Client: One lysine on a helix of this target, a PqqD family protein from unclassified Bacillota, meets two aspartates of my nanobody.

Target: MMQQLTLEMVIRRKKEISAADLGMEVAMLNEENGMYYALGEVGTRIWQLIENEVSIKTIVEQLLLEYEVEKDECEKDVFAFMDKMVASKLVYISNCI

Starting nanobody: QVQLVESGGGLVQAGGSLRLACIASGRNFSKYGAAWFRQAPGKEREFVAAISRTGRITYYGESVKGRFTISRDNAKNTVYLQMNRLKPEDTAVYFCAADAVPHFLSTDENDYDFWGQGTQVTVSS

In silico complex, binder last:
Amino acid sequence: MMQQLTLEMVIRRKKEISAADLGMEVAMLNEENGMYYALGEVGTRIWQLIENEVSIKTIVEQLLLEYEVEKDECEKDVFAFMDKMVASKLVYISNCI
Amino acid sequence: QVQLVESGGGLVQAGGSLRLACIASGRNFSKYGAAWFRQAPGKEREFVAAISRTGRITYYGESVKGRFTISRDNAKNTVYLQMNRLKPEDTAVYFCAADAVPHFLSTDENDYDFWGQGTQVTVSS
Repeated sequence: MMQQLTLEMVIRRKKEISAADLGMEVAMLNEENGMYYALGEVGTRIWQLIENEVSIKTIVEQLLLEYEVEKDECEKDVFAFMDKMVASKLVYISNCI
Repeated sequence: QVQLVESGGGLVQAGGSLRLACIASGRNFSKYGAAWFRQAPGKEREFVAAISRTGRITYYGESVKGRFTISRDNAKNTVYLQMNRLKPEDTAVYFCAADAVPHFLSTDENDYDFWGQGTQVTVSS
């Protein structure tokens, strides 16, 4: 069963991911599973924000400053996106304590 | 929710061409990446091609690279697969798939939430 994400969780890129920045999009290869991925404009921005460890709360706060979106909608969209990133093994998460 | 309907399958001789279309309804398809997968009888589903929401990034399975071209027309909510130089081993049911999460494209079948019913492609020798 997938872990439910929370705002306090910290996200970090997996080092096995090769990424090519194409401007408003990112092309990605997960070398562990051999699968290719791509991120659109907002996903590319999230990928940039997690260059170093960062909480989901921080990601949401930064996106609210940069995009015209309501807080609840932004949180929902970030959680859905991060669920995909975790399930695709592009990032990993930890609790902060 | 999105409904996907494939069309354009059929019987063709080896060396021939077919053009598949995947038409989406229910959602604005232009927000999502899309992909084609195929499954021959008794085999696992195989990745064929994927296209980002803008069409700027495309991926192809090794067995079809150079022969197949994925494209999209967002005004028509349609994704296409142009299949050239068809071989008997291309015989399969071809499925269109789309992800529920915008701004995300994958070559992994497990990342796709919406699937069409499939269209049969048969390539005779």

Numbering runs sequentially along each chain. What surrounds that lysine?

Consultant: Target Lys84 borders a hydrophobic patch including Phe81 and Met85, beside a strand carrying Tyr36 to Ala38. The binder's CDR3 covers both, while CDR2 reaches toward target Glu25. All the complexes here are computer models, so every outcome is a prediction rather than a measurement.

Client: Take D99N/V101L/F104G/T107I. In the binder, Asp99 pairs with target Lys84, Val101 touches Phe81 and Lys84, Phe104 fills the hydrophobic patch, and Thr107 hydrogen-bonds to Tyr36. Does this mutant bind more or less avidly?

Consultant: Far less avidly, the models suggest, and no reliable pose emerges. Stripping away the Phe104 ring plausibly empties the patch, but four simultaneous edits leave the blame unassigned.

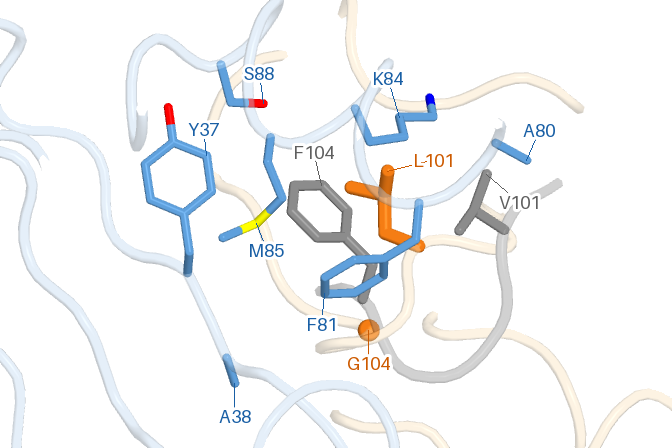
F104G and V101L, laid onto the earlier pose near target Tyr37, Phe81 and Lys84, with old side chains gray, new ones orange and target residues blue. Here and below, any dashes link polar atoms that lie close in one sampled model; the text follows the consensus of the predictions, so the two can differ.

Client: Binder Ser52 only grazes target Glu25. If the starting design acquires S52T, which way does binding move?

Consultant: Upward, by prediction, making this the running best. Threonine brushes both Glu25 and Ala38. Elsewhere, binder Arg53 gains a salt bridge to target Glu41, and Phe104 reaches Phe81. The added methyl may settle the loop, since its own contacts are slight.

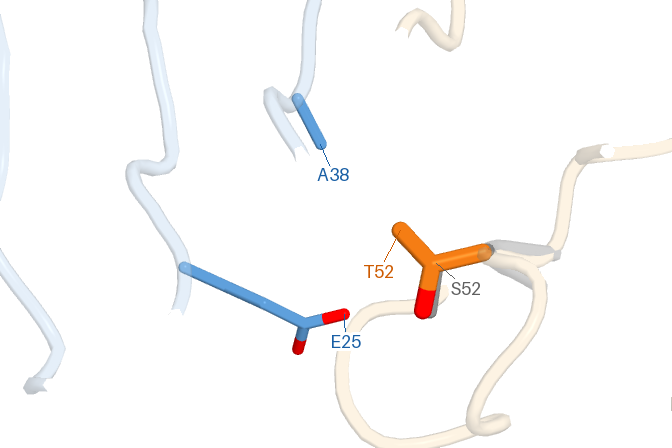
S52T beside target Glu25 and Ala38.

Client: Binder Thr107 packs against target Tyr36 and bonds to its backbone through both main chain and side chain. What does T107V do to affinity?

Consultant: It lowers predicted affinity sharply, leaving no trustworthy pose. Valine has nearly threonine's shape but no hydroxyl, so that side-chain hydrogen bond probably matters greatly.

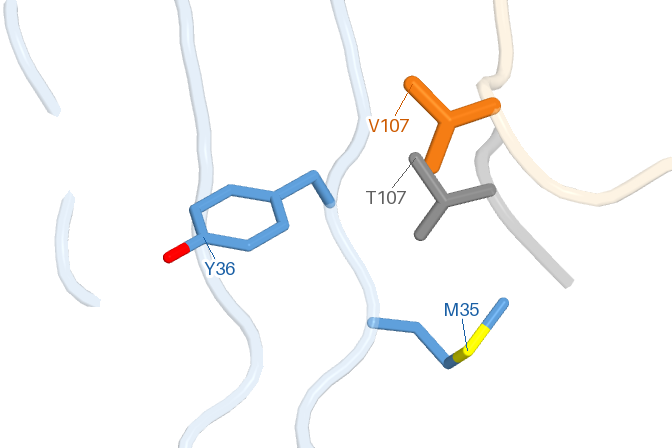
T107V beside target Met35 and Tyr36.

Client: Binder Ser106 rests on target Tyr37, Asp108 rests on Met35, and Asp111 bonds to Lys84 and Ser88. After S106N/D108R/D111L, is binding more or less avid?

Consultant: Much less, it seems, and the model cannot place the binder convincingly. Removing two negative charges and adding a positive one may be unwelcome near Lys84, though no edit is isolated.

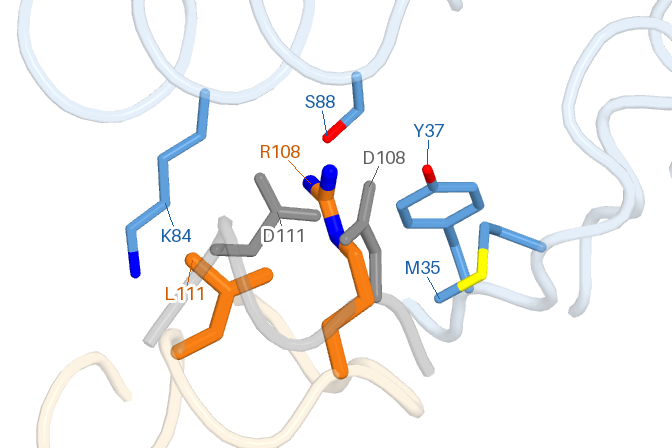
D111L and D108R near target Met35, Tyr37, Lys84 and Ser88.

Client: Suppose the running best acquires T52R/T54S/H103F/D111G. Thr52 skims target Glu25 and Ala38, Thr54 bonds to Glu25, His103 lies along Gly40 to Val42, and Asp111 holds Lys84 and Ser88. Where does binding go?

Consultant: Steeply downward, most likely, with no dependable pose. A long arginine could crowd position 52, but the other edits may contribute.

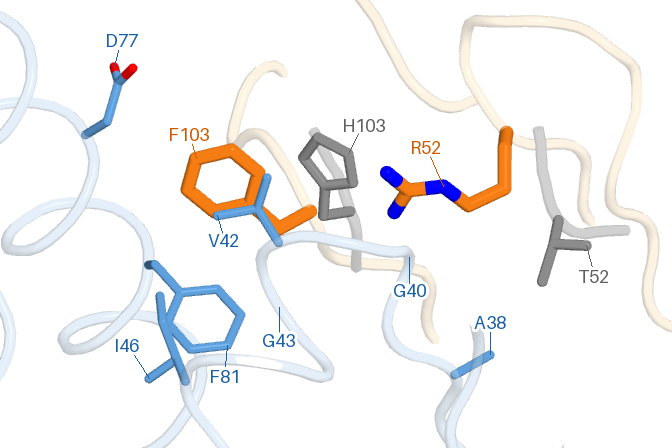
H103F and T52R near target Ala38, Gly40, Val42 and Phe81.

Client: Binder Ile57 sits against target Leu22, Glu25, Ala27 and Ala38. What does I57N do to affinity?

Consultant: Predicted affinity plunges, and the pose becomes uncertain. That surface is mostly nonpolar, so an amide would probably shed water without finding hydrogen-bond partners in return.

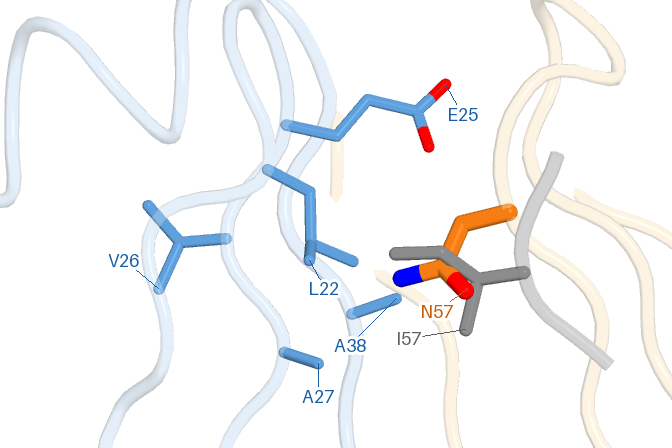
I57N among target Leu22, Glu25, Ala27 and Ala38.

Client: Binder Asp113 forms a salt bridge with target Lys84. With D113N, does the binder hold on more or less avidly?

Consultant: Far less avidly, by prediction. Asparagine makes only glancing contact with the lysine. Because size hardly changes, the lost charge is the likely cause.

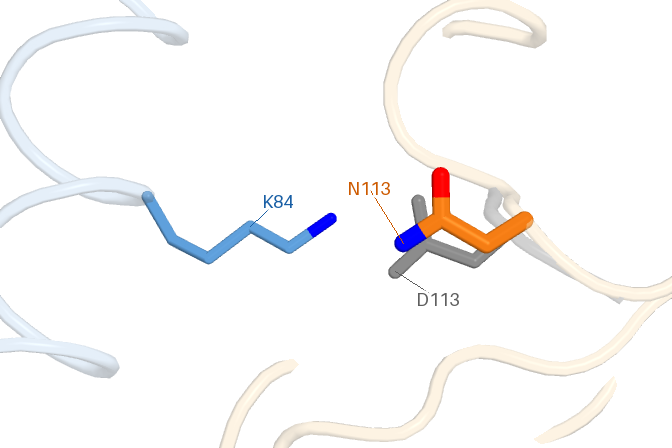
D113N beside target Lys84.

Client: Consider T54S/H103W/D111S/Y112F. Thr54 bonds to target Glu25, His103 to the backbone of Gly40 and Glu41, and Asp111 to Lys84 and Ser88, while Tyr112 has no lasting contact. Which way would binding move?

Consultant: Upward, most likely, and this becomes the running best. Trp103 keeps the Gly40 backbone bond and spreads across target Val42, Gly43, Ile46, Asp77 and Phe81. Ser54 still bonds to Glu25, Ser111 keeps the backbone bond to Lys84 but loses Ser88, and Phe112 stays clear. The broader packing may help, but the gain belongs to the whole set.

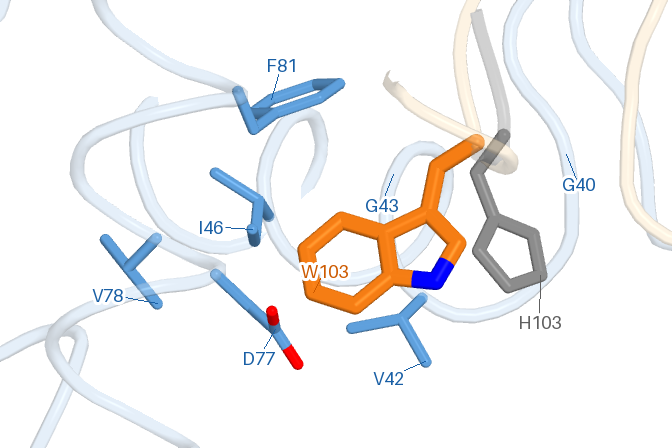
H103W among target Gly40, Val42, Ile46, Asp77 and Phe81.

Client: Binder Ile57 covers the target's Leu22 patch, Tyr59 packs against Tyr36 and Tyr37 and bonds to the latter's backbone, and Val101 touches Ala80, Phe81 and Lys84. What does I57L/Y59I/V101E do to affinity?

Consultant: It cuts predicted affinity heavily, with no credible pose. Isoleucine cannot supply tyrosine's hydrogen bond, and glutamate puts charge against a largely nonpolar surface. Either could hurt, as could reshaping position 57.

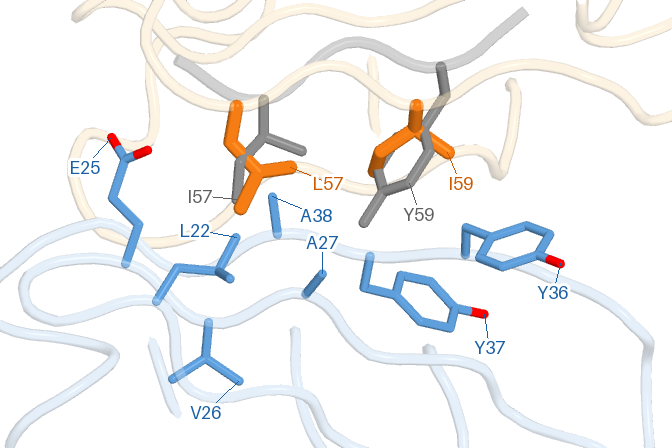
I57L and Y59I near target Leu22, Ala27, Tyr36 and Tyr37.

Client: What about S54T/W103F/T107V/S111A? Ser54 bonds to target Glu25, Trp103 spans Val42 to Phe81, Thr107 grips Tyr36, and Ser111 meets Lys84. More avid or less?

Consultant: Much less, it appears, and no pose is well supported. T107V is damaging alone and could account for this, so we learn little about the others.

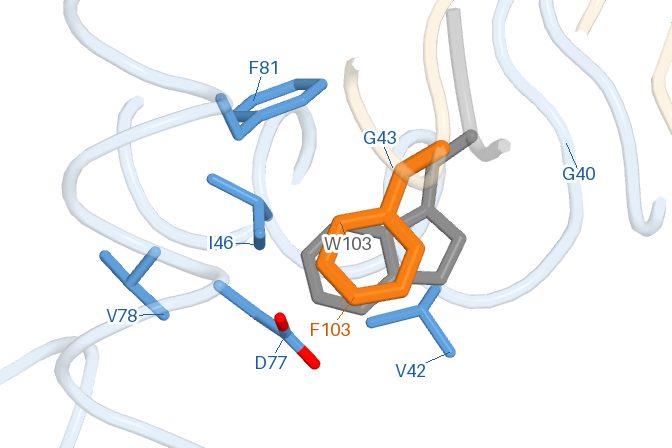
W103F near target Val42, Ile46, Asp77 and Phe81.

Client: Binder Asn28, in CDR1, makes no persistent target contact. If the running best takes on N28D, where does binding go?

Consultant: Probably nowhere; the prediction stays about flat. Aspartate also remains away from the target, presumably too distant for its charge to matter. The edit is not kept.

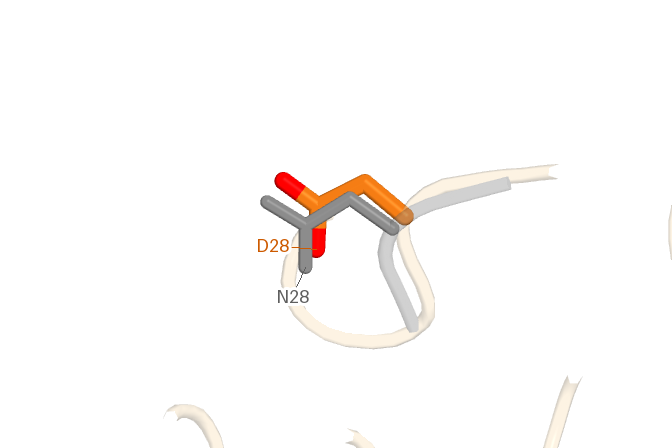
N28D, with no target residue close enough to draw.

Client: Binder Arg53 forms a salt bridge with target Glu41, Asp99 forms one with Lys84, and Ala100 has no regular partner. What does R53S/D99I/A100G do to affinity?

Consultant: It raises predicted affinity, giving a new running best. Both bridges go: Ser53 and Gly100 make no stable contact, and Ile99 merely brushes Lys84. However, binder Pro102 now packs against target Asp77, and Trp103 reaches Val78. CDR3 may seat itself better, though which edit is responsible is unclear.

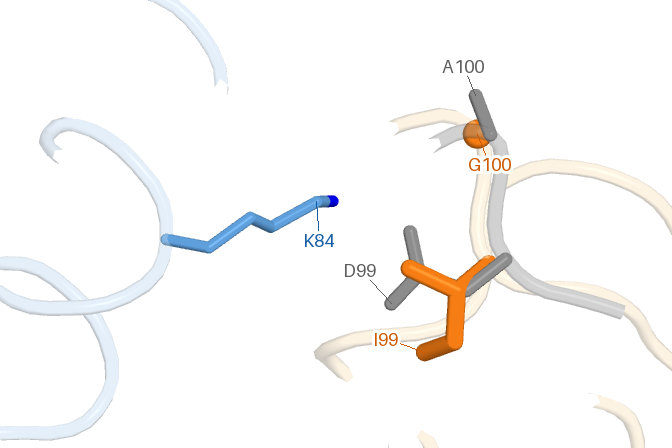
D99I and A100G near target Lys84.

Client: Binder Pro102 touches target Asp77, Phe104 nestles among Tyr37, Leu39, Phe81, Lys84 and Met85, and Leu105 pairs backbones with Ala38. After P102R/F104E/L105H, is binding more or less avid?

Consultant: Far less, it seems, and the binder finds no convincing position. Burying glutamate in that hydrophobic patch is the obvious suspect, although all three edits replace nonpolar side chains with polar ones.

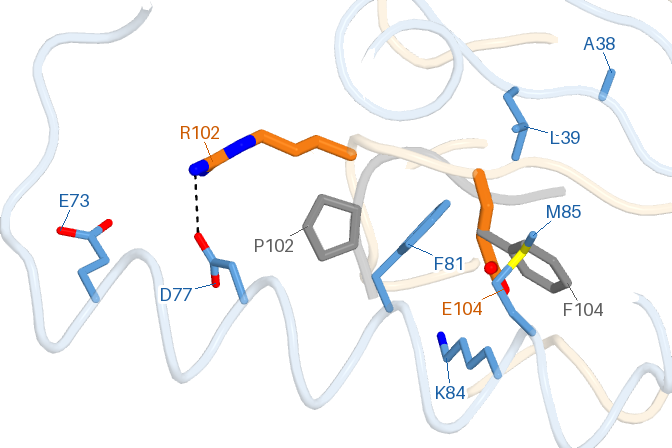
F104E and P102R near target Leu39, Asp77, Phe81 and Met85.

Client: Binder Trp103 bonds to target Gly40 through its backbone and covers Val42, Ile46, Asp77, Val78 and Phe81. Given W103S, which way would binding move?

Consultant: It is expected to stay roughly level, so the running best keeps tryptophan. Serine retains the main-chain bond and adds hydrogen bonds to the backbone of Gly40, Val42 and Gly43, while Pro102 loses Asp77. Those bonds may offset the lost packing, suggesting that bulk is optional here.

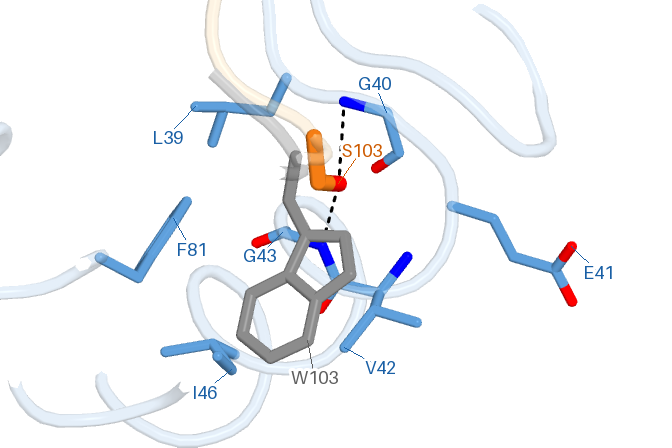
W103S beside target Gly40, Val42 and Gly43.

Client: Binder Ile57 contacts target Leu22, Ala27 and Ala38, Thr107 bonds to Tyr36, and Ser111 bonds to Lys84. What does I57L/T107L/S111N do to affinity?

Consultant: It lowers it greatly in the models. Leu57 touches Leu22 and Glu25 but misses both alanines, Leu107 hardly reaches Tyr36, and Asn111 keeps the Lys84 bond. Binder Tyr59 slips from Tyr36 and Tyr37 onto Ala38. Binder Lys31 gains a salt bridge to target Asp77, which apparently cannot offset the loosened hold on the strand.

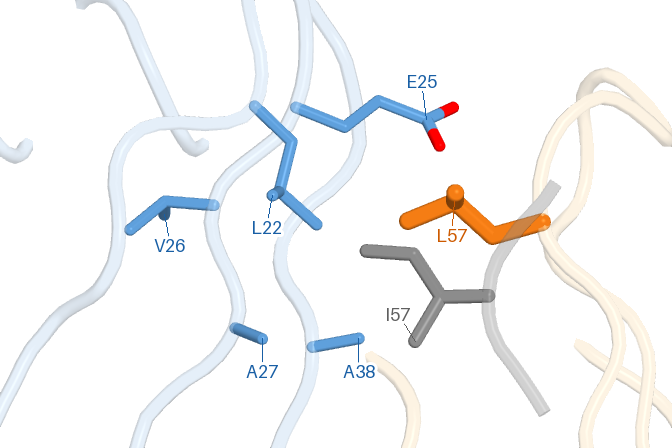
I57L among target Leu22, Glu25, Ala27 and Ala38.

Client: And T52S/I57V/T107R/S111E? Thr52 grazes target Glu25 and Ala38, Ile57 covers Leu22 and both alanines, Thr107 holds Tyr36, and Ser111 meets Lys84. More avid or less?

Consultant: Far less, by prediction. Ser52 and Arg107 lose contact, Val57 packs only against Glu25, and binder Tyr59 leaves Tyr37. New salt bridges join binder Glu111 to target Lys84 and binder Lys31 to target Asp77, but again they seem a poor trade for the strand contacts.

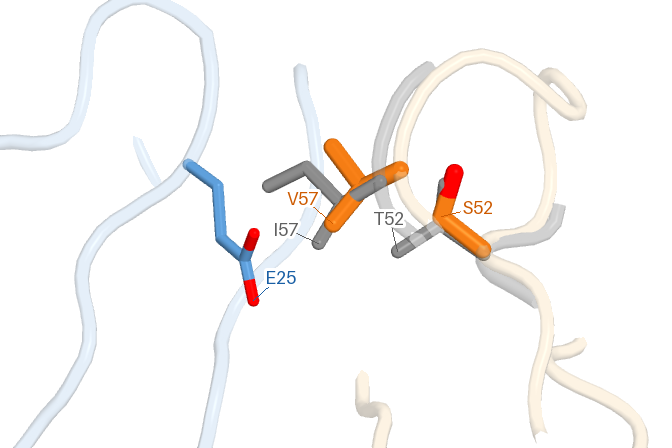
I57V and T52S near target Glu25, with the old binder laid onto the new pose.

Client: Which design is best overall?

Consultant: The one carrying S52T/R53S/T54S/D99I/A100G/H103W/D111S/Y112F. It is predicted to bind far better than the start, with a confidently modelled interface.

Final nanobody: QVQLVESGGGLVQAGGSLRLACIASGRNFSKYGAAWFRQAPGKEREFVAAITSSGRITYYGESVKGRFTISRDNAKNTVYLQMNRLKPEDTAVYFCAAIGVPWFLSTDENSFDFWGQGTQVTVSS

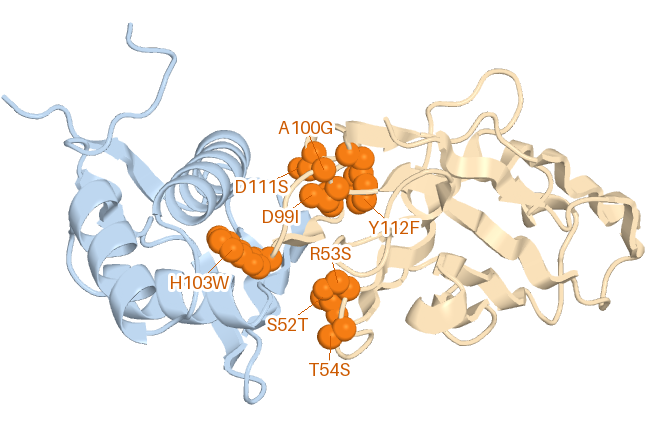
The whole final complex, with the target pale blue, the binder pale orange and side chains that differ from the start as orange spheres.

Client: So what does this target want from a binder?

Consultant: The predictions favor a firm hold on its strand: threonine with its hydroxyl at binder position 107 for Tyr36, Tyr59 against Tyr37, and backbone pairing from Leu105 to Ala38. They favor isoleucine at 57 for the Leu22 patch, threonine over serine at 52, and a negative charge at 113 for Lys84. Phenylalanine at 104 suits the hydrophobic patch, although it and Tyr59 are only ever changed alongside other edits. Position 103 accepts either tryptophan's packing or serine's hydrogen bonds, each keeping the backbone bond to Gly40.

Avoid removing the hydroxyl at 107, making 57 polar, neutralizing 113, and probably shrinking or charging 104. Nor should you chase salt bridges for their own sake: those from 53 and 99 appear dispensable, and new ones do not rescue predicted binding once the strand contacts slip.